A lysine stands out on this face of the target, a DUF6385 domain-containing protein from Clostridium, placing a positive charge among aromatic side chains near an exposed strand edge.

The target sequence is: MDKNHFLKLKIPCGLAIVKIESFFKTIFYEVLLLLEGYECVSTPNIKVAFAHQTTIFITNESDTCQEFFVYVSPDGENYIINEPVISVHPNETEIVVPRYYSKYIRIQGKSDGEIKFRINIQQQISG

The starting minibinder, of 85 residues, is: MSRDLSSLSAPFPFPGDEELEKIYYFVFDKIEDGNLDFIKTGELDEFLESLSDFEIEERSVSENEITFTLRLKGSNVVVTNRFRF

Structure prediction before any mutation:
Amino acid sequence: MDKNHFLKLKIPCGLAIVKIESFFKTIFYEVLLLLEGYECVSTPNIKVAFAHQTTIFITNESDTCQEFFVYVSPDGENYIINEPVISVHPNETEIVVPRYYSKYIRIQGKSDGEIKFRINIQQQISG
Amino acid sequence: MSRDLSSLSAPFPFPGDEELEKIYYFVFDKIEDGNLDFIKTGELDEFLESLSDFEIEERSVSENEITFTLRLKGSNVVVTNRFRF
Repeated sequence: MDKNHFLKLKIPCGLAIVKIESFFKTIFYEVLLLLEGYECVSTPNIKVAFAHQTTIFITNESDTCQEFFVYVSPDGENYIINEPVISVHPNETEIVVPRYYSKYIRIQGKSDGEIKFRINIQQQISG
Repeated sequence: MSRDLSSLSAPFPFPGDEELEKIYYFVFDKIEDGNLDFIKTGELDEFLESLSDFEIEERSVSENEITFTLRLKGSNVVVTNRFRF
């Protein structure tokens, strides 16, 4: 099991032997969020930094049109809206693939009244 | 048109953020180590039960898949996490 691959590298001040281990392991990570509330509901922070690919599905489970704001963040504290704002009709699903690499994503749903939505996040993570 | 990130991020905290991140790293680190005995020993169950923000509603555990469902206390918000490895 232990795969030790050694390379000799010439560096300033000497020669170094670098141990390189192959540990590519694919994890398929999936999150289902069921959210409801009034007027404005936010998801938790979604960690995307390690994902090779992230696909987000937003399903409006309410009777009214809802708007969704996808935020991206380099640090989990400072967020920028990932354009454009997404309008989803009742019982419809929209697909979002983040345009930019970031460490975190957060999604916020807005409506004039009650809001209910489902978010499926699918990630392929290579270790 | 630039956006003021500070004004957008402050108004909508999610109270379980820190615990969800702990769960992510707990499971991810165990899978990366290749030591999955934590599934059989009940260590995962003990870890999840130590969380204060969530109630555990369901869990499903197999050799290559872990799924658990958490409800944020005091709400109808449900988070289901699925790791396939």

Binder helix 1 lies against that lysine, Lys47, and target Tyr29 and Phe50, while binder strand 3 pairs with the target backbone from Phe28 to Leu34. All structures and changes in binding described here are computed rather than measured. Each step makes substitutions in the incumbent, the best binder so far, and they are carried forward only where stated.

Step 1 combines S9A, V79I and R84Y. Loop residue Ser9 grazes target Tyr79; on strand 3, Val79 rests on target Leu33 and Arg84 pairs with target Phe28. The predicted effect is negative. Ala9 brushes target Gln108 and both strand positions keep their contacts, but binder Asn81 stops packing against target Tyr29. No single cause is evident.

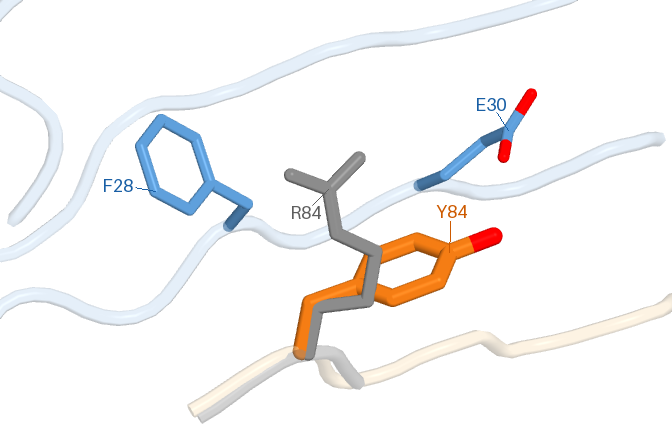
R84Y is shown beside target Phe28 and Glu30, with the old side chain gray, the new one orange and target residues blue. Each close-up shows one of several predicted models, with close polar atoms joined by dashes; the discussion ignores those that don't recur across predictions.

Step 2 makes L5M, F12Y and F28Y. Leu5 has no steady partner, the loop backbone at Phe12 hydrogen-bonds to target Arg106, and the helix residue Phe28 contacts target Ile27 and Ile125. Predicted affinity decreases sharply, and the binder cannot be placed reliably. An added hydroxyl may be hard to bury, though the substitutions are not separated here.

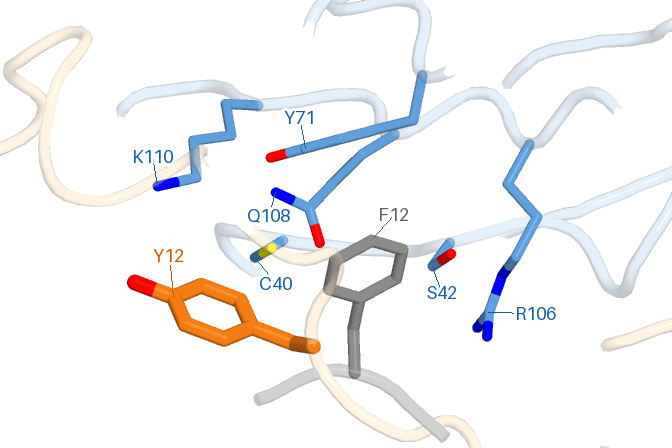
F12Y is shown with target residues including Cys40, Ser42 and Arg106.

Step 3 tests E21A alone. Glu21, on helix 1, forms a salt bridge with target Lys47 and a hydrogen bond with target Tyr104. The variant is predicted to bind far worse. No dependable complex emerges, but alanine can make neither interaction, which suggests that an acid opposite the lysine helps anchor the helix.

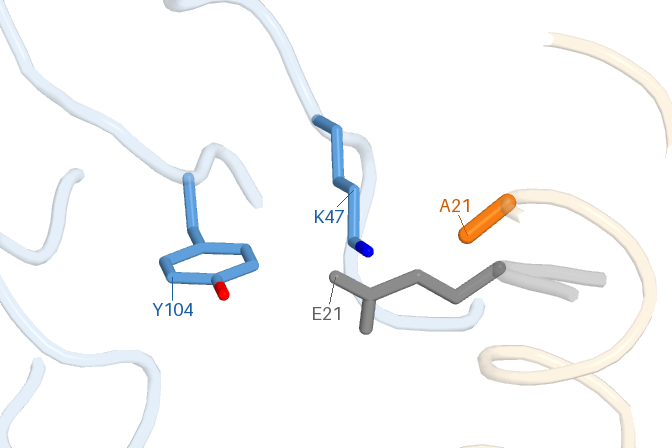
E21A is shown with target Lys47 and Tyr104.

Step 4 pairs Y25L with T80L. On the helix, Tyr25 hydrogen-bonds to target Lys47 and lies against it and Phe50; Thr80 shares backbone bonding with target Leu32. Predicted affinity is lower. Leu80 preserves the pairing, whereas Leu25 hardly reaches the lysine, and binder Glu21 loses its bond to target Tyr104. The missing aromatic ring is a plausible cause.

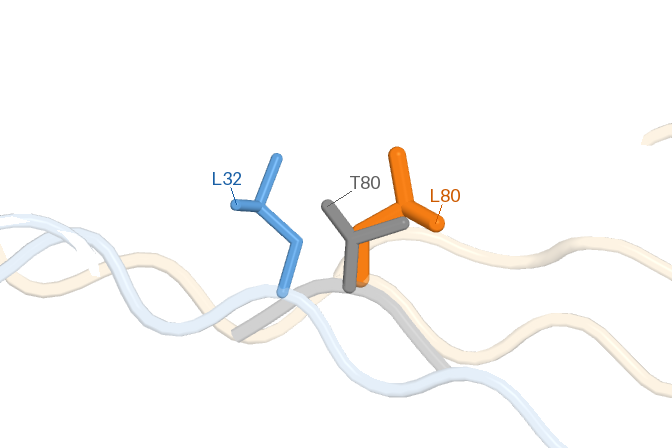
T80L is shown with target Leu32.

Step 5 alters the helix with E21I, Y24V and F28I. Glu21 pairs with target Lys47, Tyr24 sits among target Tyr29, Lys47 and Phe50, and Phe28 meets target Ile27 and Ile125. The predicted effect is strongly negative, leaving no trustworthy binding geometry. Losing the acid could suffice, as in step 3, and β-branched residues also tend to destabilize helices.

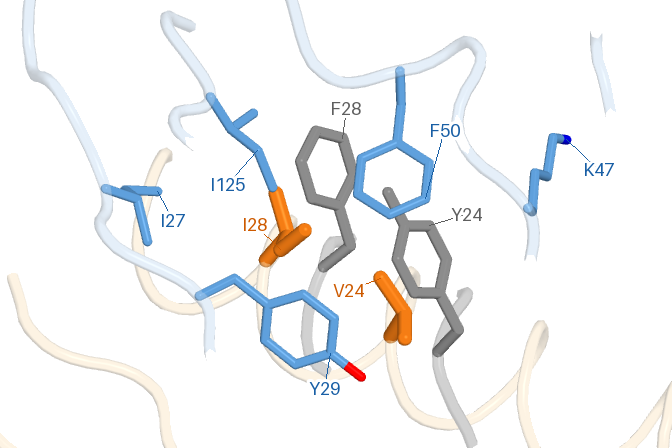
Y24V and F28I are shown with target Ile27, Tyr29, Lys47, Phe50 and Ile125.

Step 6 isolates L5M, at a loop position without lasting target contact. Predicted affinity is essentially unchanged, and the incumbent stays. Met5 likewise finds no partner, so the loss in step 2 probably arises from one or both tyrosines.

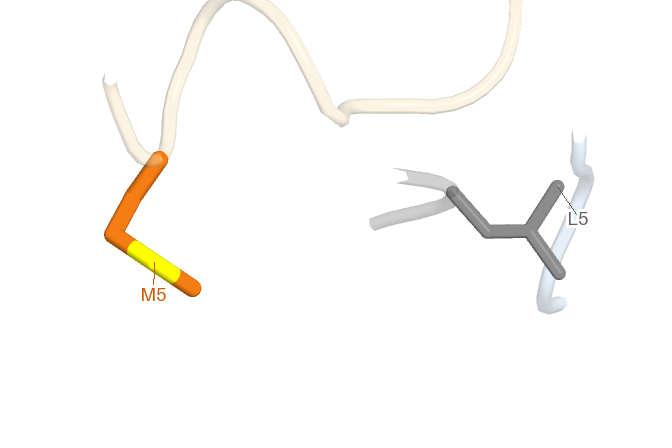
L5M is shown with the old binder laid onto the new pose and no target residue near enough to draw.

Step 7 introduces N76K and V78T around the start of strand 3. Asn76 hydrogen-bonds to target Glu36, and Val78 meets target Leu34 through both backbone bonding and packing. Predicted affinity increases, and both substitutions enter the incumbent. Lys76 lies against the glutamate without the hydrogen bond, while Thr78 keeps only the backbone pairing. Charge attraction may help, although no salt bridge appears and neither substitution is tested alone.

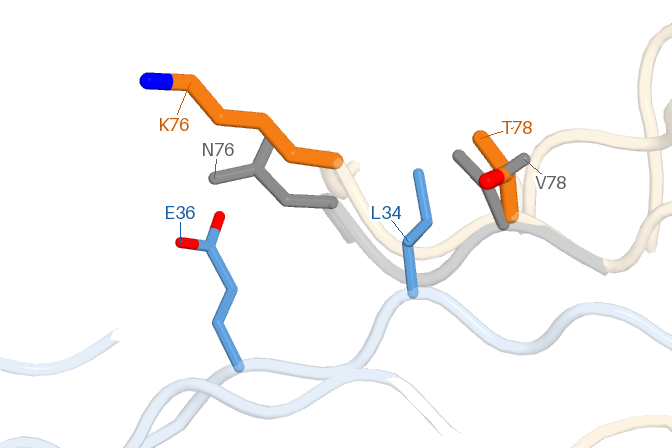
V78T and N76K are shown with target Leu34 and Glu36.

Step 8 makes Y25A and T80S, where Tyr25 contacts target Lys47 and Phe50 and Thr80 pairs with target Leu32. Predicted affinity is much lower. Ser80 retains the backbone bond, but Ala25 loses touch with the target, binder Tyr24 releases Lys47 and Phe50, and binder Phe28 leaves target Ile27. The tyrosine may seat its helical neighbours, though both steps that remove it also replace a strand-favoring threonine.

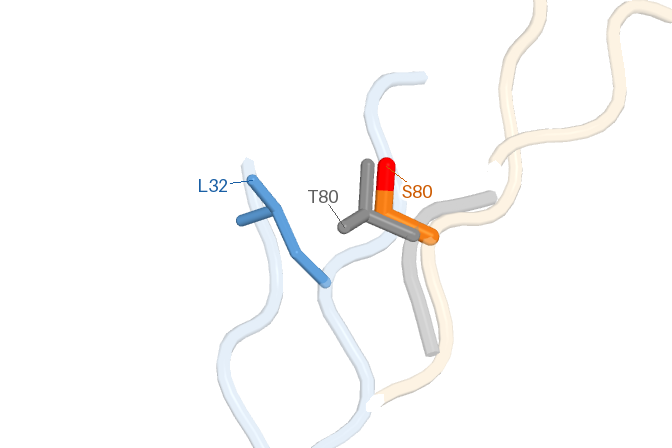
T80S is shown with target Leu32.

Step 9 is I31F, at a helix position resting on target Ile27. This design is predicted to bind worse. Phe31 spreads over target Lys25, Thr26, Ile27 and Gly127, but the binder shifts, and its Phe83 gains contact with Ile27 as its Phe28 loses it. The larger ring seems to win contacts at the expense of overall fit.

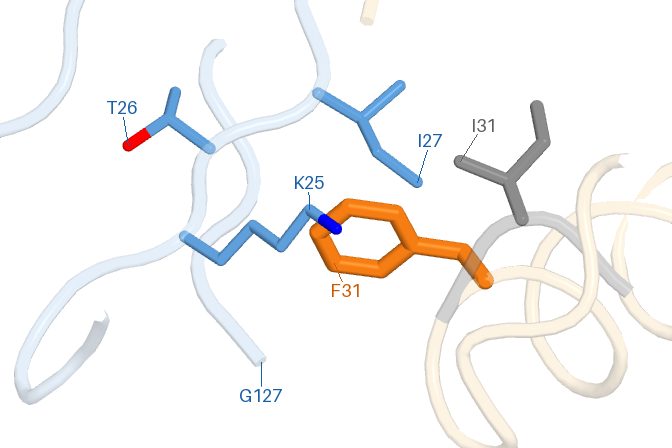
I31F is shown with target Lys25, Thr26, Ile27 and Gly127.

Step 10 places R82Y in strand 3, where Arg82 holds target Glu30 through backbone pairing and a salt bridge. Predicted affinity decreases greatly. Tyr82 keeps the pairing and lies against target Phe28 and Glu30, but the salt bridge disappears, as does one from binder Arg84 to the same glutamate. Aromatic packing apparently cannot replace positive charge here.

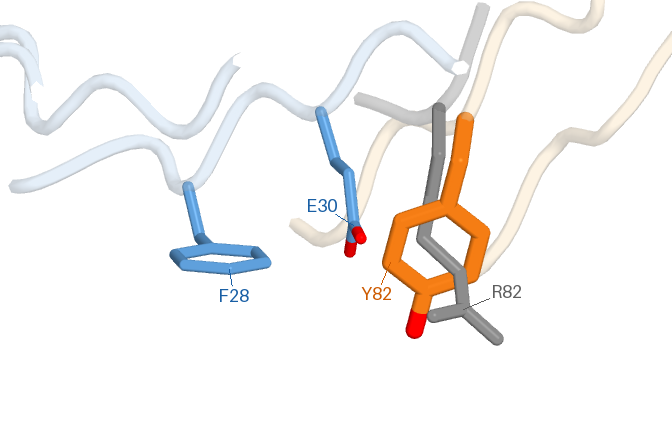
R82Y is shown with target Phe28 and Glu30.

Step 11 makes V77N just before strand 3, where valine touches target Leu35. The predicted effect is positive, making this the incumbent. Asn77 keeps that contact and adds a hydrogen bond to the backbone of target Glu36, while binder Pro11 gains contact with target Gln108. The amide probably helps by extending the hydrogen bonding along the strand edge.

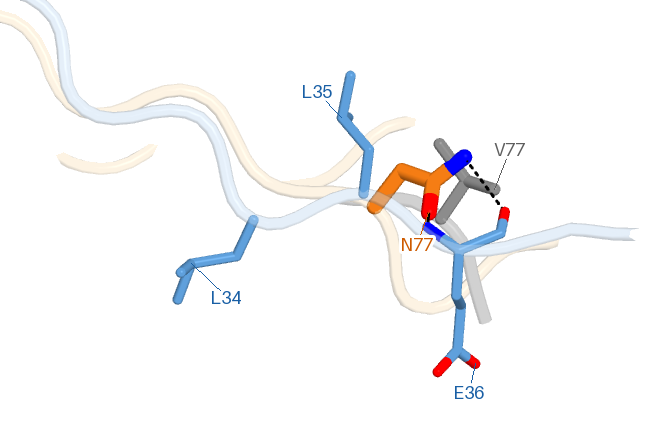
V77N is shown with target Leu34, Leu35 and Glu36.

Step 12 changes the N-terminal loop with L5R, F12Y and F14V. Leu5 remains free, Phe12 now lies along target Cys40, Val41 and Ser42, and Phe14 covers target Leu35, Thr43 and Pro44. Predicted affinity is lower. Arg5 finds no partner, Tyr12 trades its contacts for a backbone bond to target Arg106, and Val14 reaches only Pro44. Reduced hydrophobic coverage at either ring position is a likely explanation.

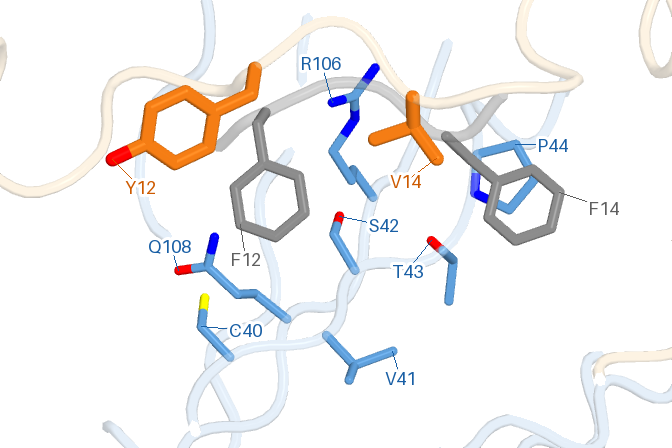
F14V and F12Y are shown with target Cys40 through Pro44, Arg106 and Gln108.

Step 13 combines S9N and N35D, in loop positions that make no consistent target contact. The predicted effect is neutral, and neither is retained. Asn9 only skims target Tyr71 and Asp35 stays unengaged, consistent with peripheral roles.

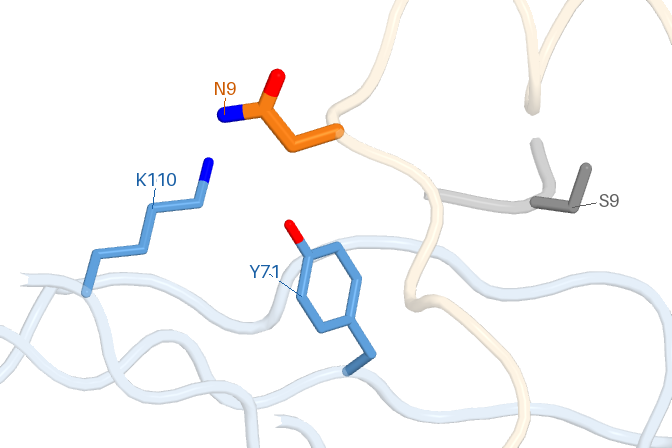
S9N is shown with target Tyr71 and Lys110, the old binder laid onto the new pose.

Step 14 brings together E21D, F28L and N35D. In the incumbent, Glu21 only brushes target Lys47 and Tyr104, Phe28 contacts target Ile27, Tyr29 and Ile125, and Asn35 is unengaged. The variant is predicted to bind better and becomes the incumbent. Asp21 forms a salt bridge with Lys47, Leu28 settles against target Phe50, and Asp35 still has no partner. Given step 13, the gain probably comes from the helix, through the shorter acid, the leucine or both.

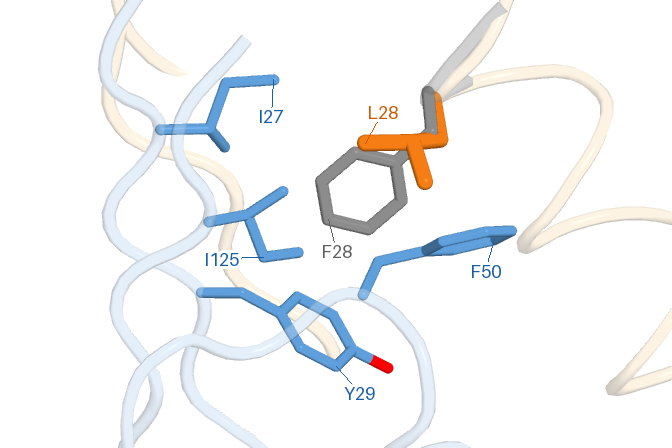
F28L is shown with target Ile27, Tyr29, Phe50 and Ile125.

Step 15 applies D21E and N77V. Asp21 pairs with target Lys47, and Asn77 touches target Leu35 while bonding to the Glu36 backbone. Predicted affinity decreases. Glu21 hydrogen-bonds to target Tyr104 instead of engaging the lysine, Val77 keeps only the packing, and binder Phe14 leaves Leu35. This agrees with step 11 but does not isolate the contribution of aspartate.

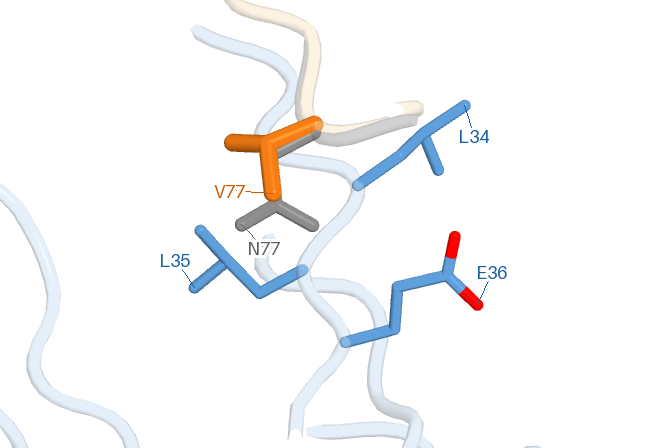
N77V is shown with target Leu34, Leu35 and Glu36.

Step 16 tests L8I, at a loop residue lightly touching target Tyr71 and Ile81. Predicted affinity stays about level, so the incumbent stands. Ile8 merely grazes target Asn78, apparently exchanging one marginal contact for another.

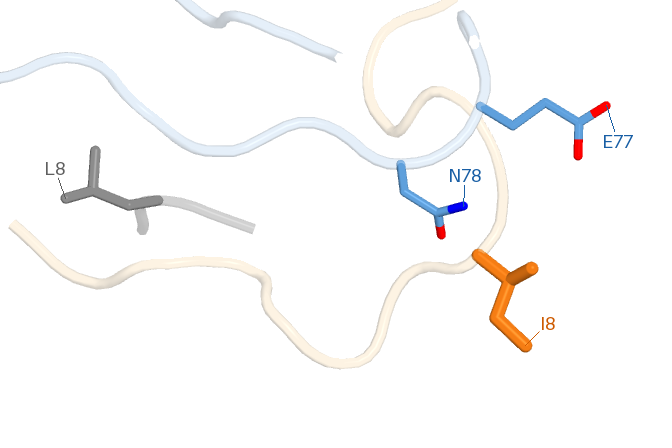
L8I is shown with target Glu77 and Asn78, the old binder laid onto the new pose.

The best design overall comes from step 14 and carries E21D, F28L, N35D, N76K, V77N and V78T. It is predicted to bind far better than the start, with a confidently modelled interface.

Its sequence is: MSRDLSSLSAPFPFPGDEELDKIYYFVLDKIEDGDLDFIKTGELDEFLESLSDFEIEERSVSENEITFTLRLKGSKNTVTNRFRF

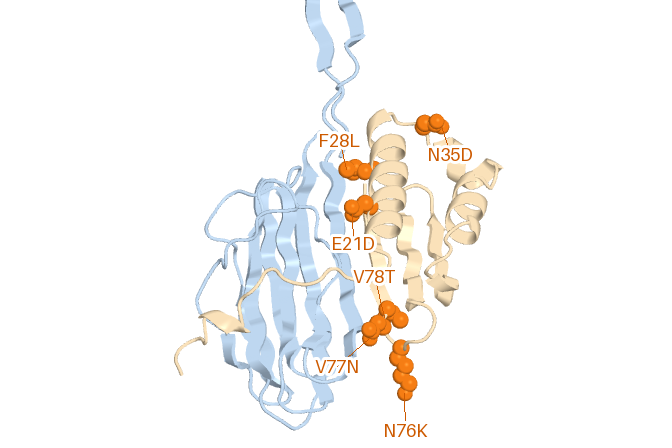
The whole final complex is shown with the target pale blue, the binder pale orange and side chains that differ from the start as orange spheres.

The predictions favor a binder that pairs its backbone at positions 78, 80, 82 and 84 with target Leu34, Leu32, Glu30 and Phe28. Along this edge, single substitutions support Arg82 opposite target Glu30 and Asn77 bonding to the backbone of target Glu36; Lys76 and Thr78 are supported only as a pair. On the helix, they favor an acid at position 21 facing target Lys47, aspartate in the best design. Beside it, with less direct evidence, binder Tyr24, Tyr25 and Leu28 cover the patch formed by that lysine and target Tyr29 and Phe50. Binder Ile31 fits against target Ile27, and the loop rings of Phe12 and Phe14 cover target Cys40 through Pro44.

The predictions disfavor removing the charge at binder position 21 or 82, placing a bulky ring at 31, and combinations that shrink the aromatics at 14, 24 or 25 or add a hydroxyl at 12. The conservative substitutions tried at loop positions 5, 8, 9 and 35 make little predicted difference.